Biochemist: Which surface of the target does this antibody Fv cover?

Structural biologist: The target is the prophage CP4-57 regulatory protein AlpA from Paenibacillus, possibly just one domain. The Fv covers an acidic helix, the end of another helix and neighboring loops. Every structure and binding verdict here comes from computation, not experiment.

Biochemist: Here are the sequences, numbered sequentially along each chain.

Target: MKFSITKCTELAHEARGEVGECILSLIDEIRILREQVAASPSYPKLVGSAEVSEILGIDRRNMHHKRKTKGFPDPVLVIKSGPLWIEDAIIEFRDESDDRRRKDEDK

Starting design: VH: DVQLVESGGGLVQPGGSRKLSCAASGFTFSRRNMHWVRQAPEMGLEWVAYINADGSEKYYGDTVKGRFTISRDNPKNTLFLQMTSLRSEDTAMYYCARQYFRSSPFRAGFKYWGQGTSVTVSS VL: NIMLTQSPSSLAVSAGERVTMSCKSTQSLLQPGVGLNYLAWYQQKPGQSPKLLIYWASTRHSGVPDRFTGSGSGTDFTLTINSVQPEDLAVYYCHQSYGRPTFGGGTKLEIK

Predicted complex (target, then binder):
Amino acid sequence: MKFSITKCTELAHEARGEVGECILSLIDEIRILREQVAASPSYPKLVGSAEVSEILGIDRRNMHHKRKTKGFPDPVLVIKSGPLWIEDAIIEFRDESDDRRRKDEDK
Amino acid sequence: DVQLVESGGGLVQPGGSRKLSCAASGFTFSRRNMHWVRQAPEMGLEWVAYINADGSEKYYGDTVKGRFTISRDNPKNTLFLQMTSLRSEDTAMYYCARQYFRSSPFRAGFKYWGQGTSVTVSS
Amino acid sequence: NIMLTQSPSSLAVSAGERVTMSCKSTQSLLQPGVGLNYLAWYQQKPGQSPKLLIYWASTRHSGVPDRFTGSGSGTDFTLTINSVQPEDLAVYYCHQSYGRPTFGGGTKLEIK
Repeated sequence: MKFSITKCTELAHEARGEVGECILSLIDEIRILREQVAASPSYPKLVGSAEVSEILGIDRRNMHHKRKTKGFPDPVLVIKSGPLWIEDAIIEFRDESDDRRRKDEDK
Repeated sequence: DVQLVESGGGLVQPGGSRKLSCAASGFTFSRRNMHWVRQAPEMGLEWVAYINADGSEKYYGDTVKGRFTISRDNPKNTLFLQMTSLRSEDTAMYYCARQYFRSSPFRAGFKYWGQGTSVTVSS
Repeated sequence: NIMLTQSPSSLAVSAGERVTMSCKSTQSLLQPGVGLNYLAWYQQKPGQSPKLLIYWASTRHSGVPDRFTGSGSGTDFTLTINSVQPEDLAVYYCHQSYGRPTFGGGTKLEIK
């Protein structure tokens, strides 16, 4: 059975008694721990040119031209194998481009 | 274009309940993490709650934990905040807000805000 | 929780003047490894909801005029408006997302 806060809460209420109370206490601890992890610093997901081209739906050989597009995100690191971007920034760039295309079609 | 429209506010007595709604349009709501943020004259801006895109993860500010429940109805493009055991310090303008990036709950702020709905808790 | 202190609490300037305002954090907002500061700035005009200006301390959100500049790193951050316009009358808030989100108390900008 896949872990689910919602499902386990339902099962805890059905079980009742000390078993039910124990399960609810464990759920509470998991919620607290998840909040602590979410509040902790994390590294953003990084992607290279190959992943960027897949996200944007373009041929990898067109990356050089695509990077010149207005508003294209800057890489955050450049390593020996090439530039790295924050994945979320590339996804936001794609989504903004899609929104702009929709607006133009509505005119 | 992106719109977030809150509703459901009003006057409520202490200990009462209220459910706020936020209607979303202009983006793929089911793919975006959403928040509630409130603003009181004396307390300023305060983050209230977070829900991820499929609703499997929810987090709350300490001042509302155990009393408020965030939820979403993705087919209807609607975000909710169920408030119970309301107190005078819950009096505020309540905004729904769309997180800037899809995958990180806290890292870049809130790209879009609704107009807000006012909740007043008074006896 | 990470506290943000904004200063000054208010100021008044003439149109065309340069304005700076400060946001200081009780903890570093710098993400190790990639060098990003998880600080944002918002503008809230009278009667309106907040509007995002800057994220990652210095990255201008799409559509925000060039006169708005964010700078700083770690615990000390600055928002600068190079040539204030009448429409910049607002309260400006900083916001950190390094940990559980918190906001500064705001800086109110008035135009003489």

The first step is heavy Y100L with light H61N. What happens?

Structural biologist: Heavy Y100 rests against target E92; light H61 has no lasting contact. Predicted binding is about the same, so the start remains the baseline. Leucine only grazes E92, and light Q31 leaves target Y43, apparently at little cost here.

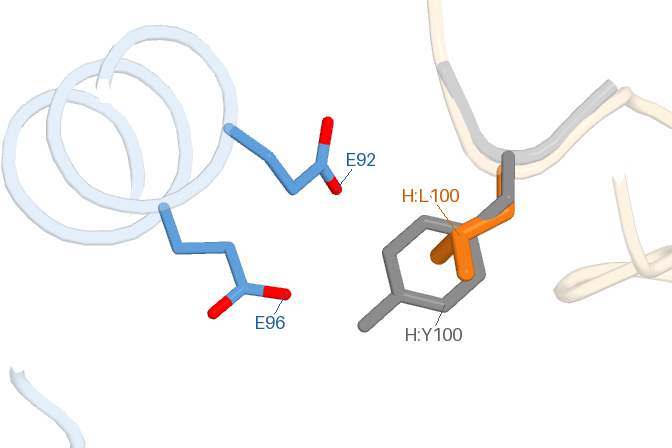
Heavy Y100L near target E92 and E96, with the old side chain gray, the new one orange and target residues blue. Dashes in these pictures mark polar contacts in a single prediction; some don't hold up in repeat predictions, and the text doesn't count them.

Biochemist: What about heavy F101H/S104Y with light G33I?

Structural biologist: Heavy F101 lies against target D88, A89 and E92. Heavy S104 brushes D88, and light G33 brushes target Y43 and L77. The combination is predicted to weaken binding. No reliable pose emerges, so blaming the smaller, more polar histidine is only a guess.

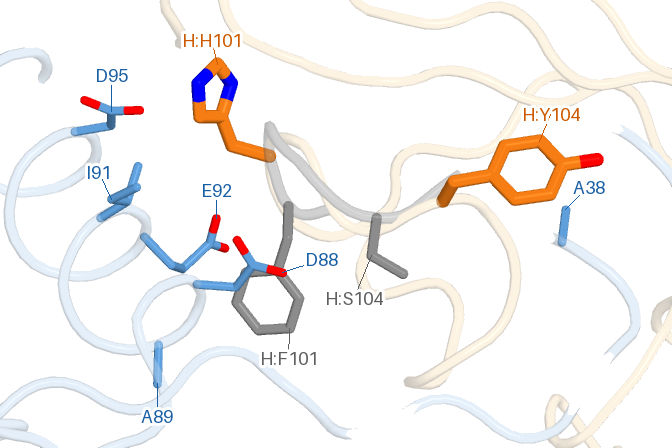
Heavy F101H/S104Y beside target D88, A89 and E92.

Biochemist: And heavy R32Y/K111R with light G33F?

Structural biologist: Heavy R32 forms salt bridges with target E92 and D95, heavy K111 with E92 and E96; light G33 skims target Y43 and L77. These substitutions are predicted to weaken binding greatly. The pose is again uncertain, though removing a positive charge facing acidic residues plausibly contributes.

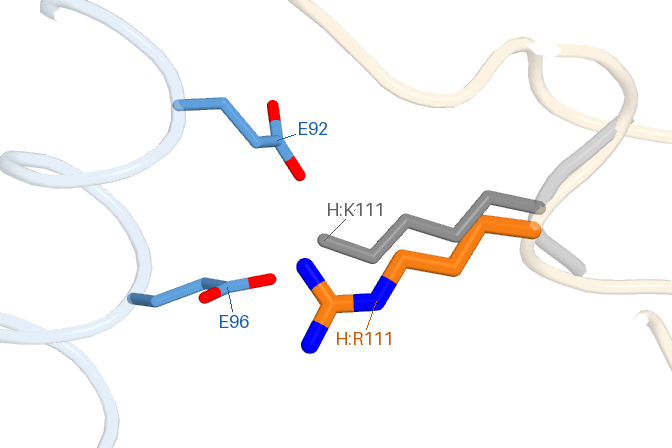
Heavy K111R near target E92 and E96, with the variant laid onto the earlier design's pose.

Biochemist: How does heavy F106V with light W56Q/Y98H fare?

Structural biologist: Those three aromatics touch target A38, I86 and P41, respectively. Replacing them is predicted to weaken binding. The model gives no dependable placement, but smaller or more polar side chains probably cover these nonpolar spots less well.

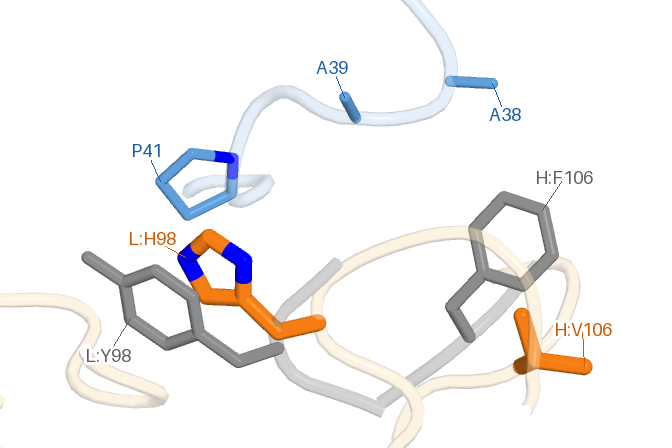
Light Y98H and heavy F106V near target A38, A39 and P41.

Biochemist: Next comes heavy T28Y/K58I/G109A.

Structural biologist: None of those residues holds a steady contact. The trio is predicted to strengthen binding and becomes the baseline. Heavy Y28 lies across target D98, D99 and R102, its backbone hydrogen-bonding to D99. Heavy I58 grazes target R31, while heavy A109 stays clear. Heavy R31 gains salt bridges to target D95 and D98, though heavy R32 and K65 each lose one. Wider coverage of the acidic helix may explain the gain, but no substitution is isolated.

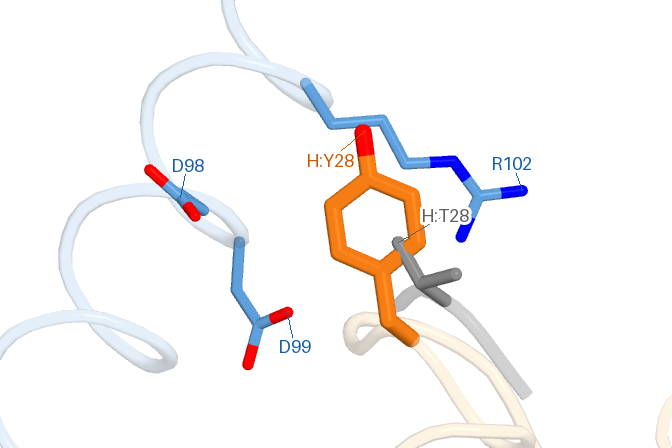
Heavy T28Y beside target D98, D99 and R102.

Biochemist: What does heavy F27L/Y59H/R107K do?

Structural biologist: Heavy F27 contacts target D99 and R102. Heavy Y59 sits on target R34 and E35, hydrogen-bonding to the R34 backbone, and heavy R107 hydrogen-bonds to target S40 and S42. This too is predicted to strengthen binding, and is carried forward. Heavy L27 makes only glancing contact, H59 spans target R31, R34 and E35, and heavy K107 bonds to the backbone of target A38 and S40. Heavy G55 and S56 reach target T6 and S4, perhaps outweighing the lost bridge from heavy R32 to target E92.

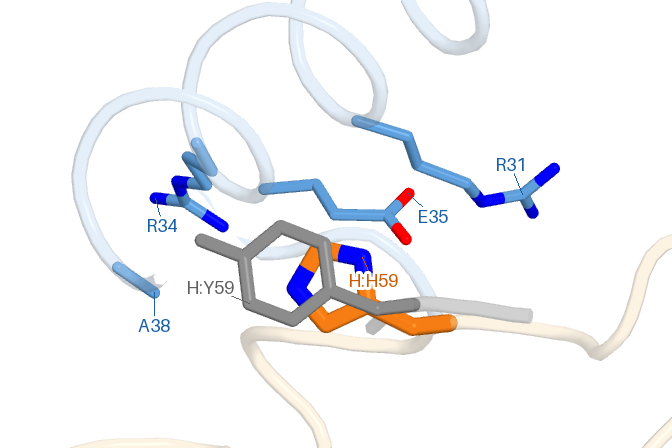
Heavy Y59H near target R31, R34, E35 and A38.

Biochemist: Suppose we take heavy Y28R with light Y98I/R100H?

Structural biologist: Heavy Y28 covers target D98, D99 and R102. Light Y98 skims target A38 through P41, and light R100 pairs with target E35. The set is predicted to weaken binding sharply. Heavy R28 bridges to target D99 but also approaches the positive R102, and both light positions lose contact. So do heavy G55 and S56, with target T6 and S4. One new salt bridge probably cannot offset the repulsion and lost contacts.

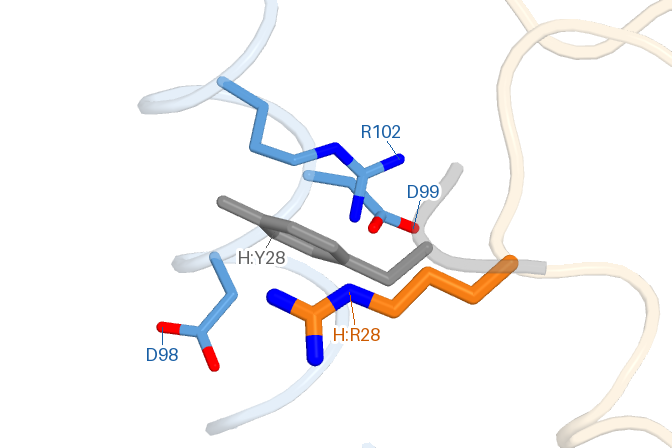
Heavy Y28R beside target D98, D99 and R102.

Biochemist: And heavy F106M with light G33V?

Structural biologist: Heavy F106 now covers target E35, A38 and A39, while light G33 just reaches target Y43. The pair is predicted to weaken binding. Valine does settle against Y43, but methionine only brushes A38, and heavy CDR2 loses contacts with target K2, S4 and T6. A flat ring may suit those alanines better than a flexible chain.

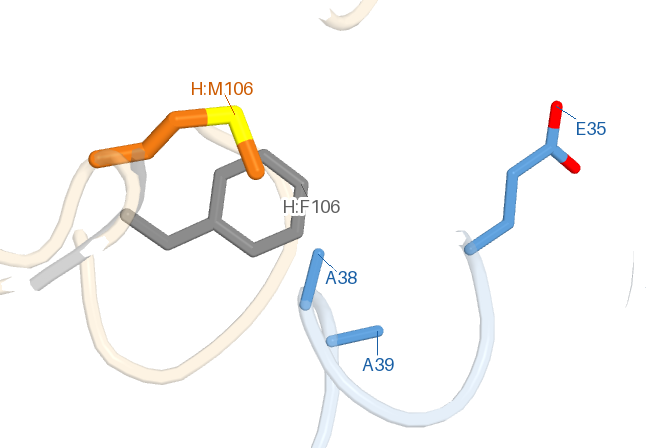
Heavy F106M near target E35, A38 and A39.

Biochemist: What of heavy S30N with light G33I?

Structural biologist: Heavy S30 has no stable partner, and light G33 again grazes target Y43. Together they are predicted to strengthen binding, giving a new baseline. Heavy N30 stays unengaged, but light I33 lies against Y43. Light Y98 settles on target P41, and light Q31 moves its hydrogen bond from the target's S42 backbone to P41. Added nonpolar contact is the likely benefit, although the same isoleucine featured in the second step's decline, so context matters.

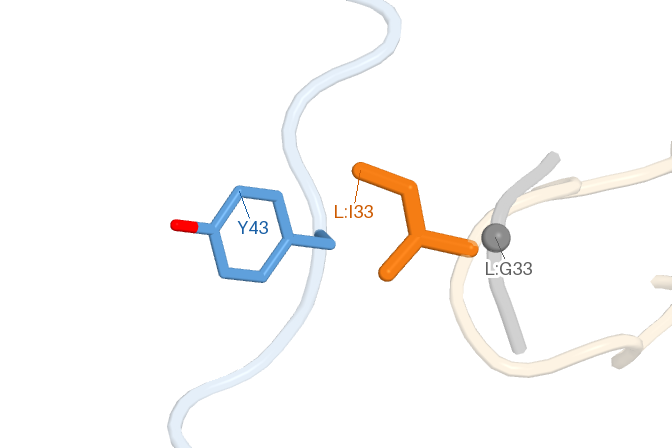
Light G33I beside target Y43.

Biochemist: Now heavy Y28P with light I33A/G99R?

Structural biologist: Heavy Y28 rests on target D98, D99 and R102, light I33 on target Y43, and light G99 brushes target A39. This step is predicted to weaken binding markedly. Proline only skims R102, alanine leaves Y43, and heavy R31 loses both salt bridges. Light R99 gains contacts with target A39 and P41, and heavy R32 bridges to target D95, but these apparently cannot replace what is lost.

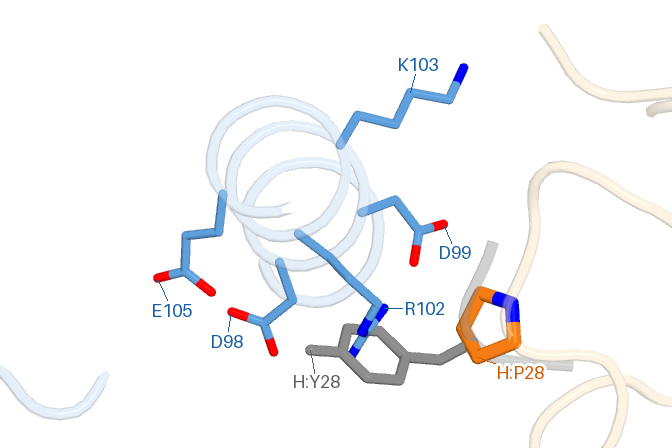
Heavy Y28P near target D98, D99 and R102.

Biochemist: How about heavy A108T with light L36I?

Structural biologist: Heavy A108 makes no persistent contact; light L36 leans on target I86. Predicted binding hardly changes, and the baseline stays. Threonine remains unengaged, and isoleucine keeps the I86 contact, as suits a similar hydrophobe. Heavy R32 gains a bridge to target D95 while heavy F101 leaves E92, perhaps an even trade.

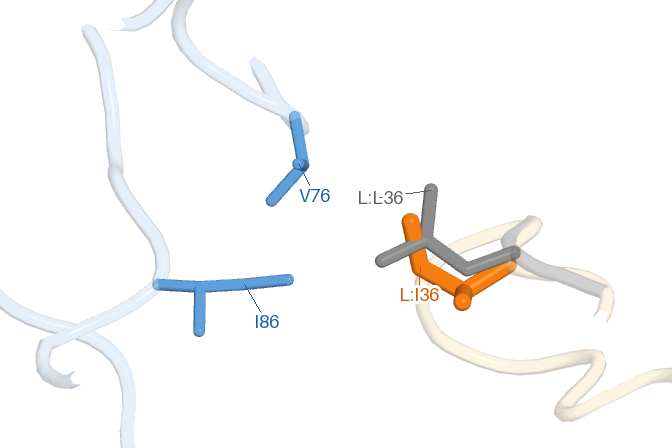
Light L36I near target V76 and I86.

Biochemist: And light L36I paired with heavy Y100L?

Structural biologist: The original residues touch target I86 and E92, respectively. This pairing is predicted to weaken binding. Both contacts survive, although heavy K107 loses its bond to the target's S40 backbone. Each substitution appeared earlier in a neutral step, and the contacts do not clearly explain the difference.

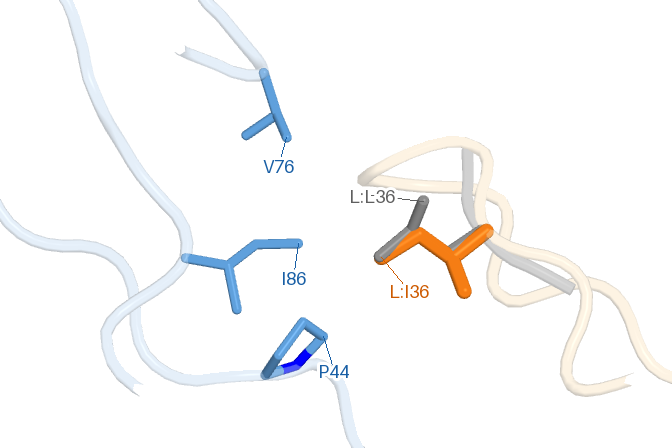
Light L36I near target P44, V76 and I86.

Biochemist: What follows from heavy Y100R/S104F/F106L?

Structural biologist: Heavy Y100 sits on target E92, heavy S104 grazes target A38, and heavy F106 covers target E35, A38 and A39. The change is predicted to weaken binding substantially. Arginine only brushes E92, forming no salt bridge, and the other two positions lose contact. Heavy CDR2 also releases target S4 and T6. Losing the ring at heavy 106 is again a plausible contributor.

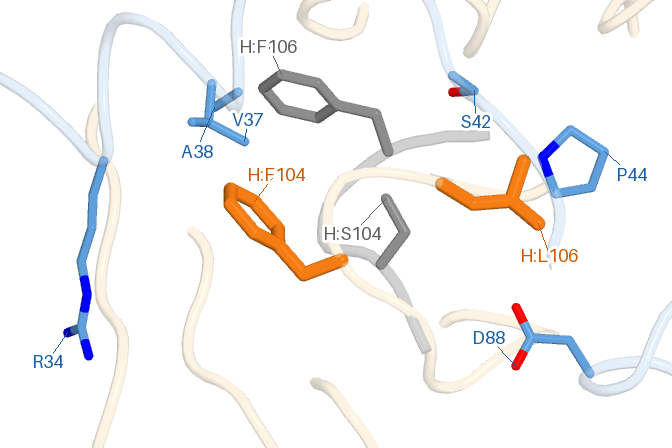
Heavy F106L/S104F near target R34, V37 and A38, with the old binder laid onto the new pose.

Biochemist: What if heavy H59Y/K107R restores those starting residues?

Structural biologist: Heavy H59 touches target R31, R34 and E35; heavy K107 bonds to the backbone of target A38 and S40. Reverting is predicted to weaken binding. Arginine keeps both bonds, but tyrosine touches only E35, and the heavy CDR2 contacts with target S4 and T6 disappear. The compact histidine may let that loop sit closer, though the two reversions are not separated.

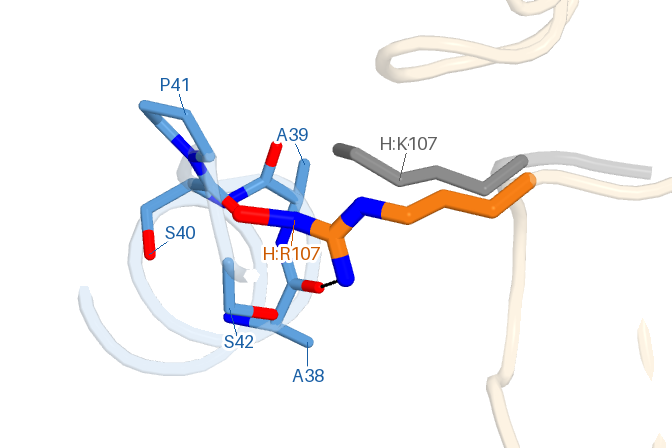
Heavy K107R beside target A38, A39 and S40.

Biochemist: Which design comes out best?

Structural biologist: The ninth step's, carrying heavy F27L/T28Y/S30N/K58I/Y59H/R107K/G109A and light G33I. Together these are predicted to strengthen binding greatly over the start, with a confidently modelled interface.

Final design: VH: DVQLVESGGGLVQPGGSRKLSCAASGLYFNRRNMHWVRQAPEMGLEWVAYINADGSEIHYGDTVKGRFTISRDNPKNTLFLQMTSLRSEDTAMYYCARQYFRSSPFKAAFKYWGQGTSVTVSS VL: NIMLTQSPSSLAVSAGERVTMSCKSTQSLLQPIVGLNYLAWYQQKPGQSPKLLIYWASTRHSGVPDRFTGSGSGTDFTLTINSVQPEDLAVYYCHQSYGRPTFGGGTKLEIK

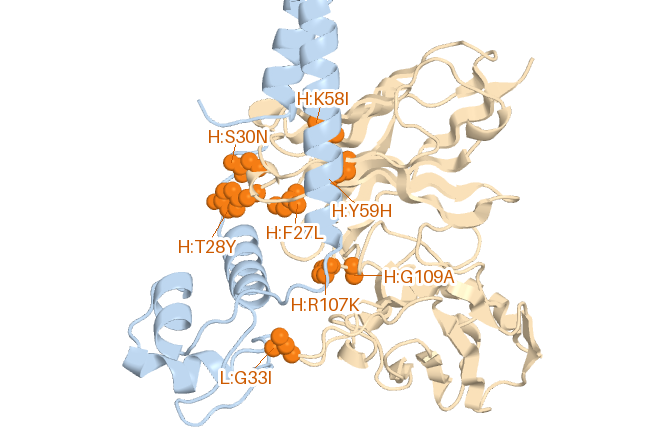
The whole final complex, target pale blue and binder pale orange, with side chains that differ from the start as orange spheres.

Biochemist: So what does this target want from a binder?

Structural biologist: The predictions favor positive side chains along its acidic helix: heavy R31, R32, R98, R102 and K111 pair with target E92, D95, E96, D98 and D99. They favor aromatic rings at heavy 28, against target D98, D99 and R102; at heavy 100 and 101, around target E92; and at heavy 106, over target A38 and A39.

Heavy H59 with K107 is preferred, alongside close contact between heavy CDR2 and the target's N-terminus. The light chain supplies nonpolar cover: I33 on target Y43, Y98 on target P41, and L36 and W56 on target I86. Light R100 pairs with target E35.

The predictions argue against shrinking those aromatics, removing charges that face acidic residues, or placing arginine beside target R102. Since substitutions always come in groups, each single-position preference remains an inference.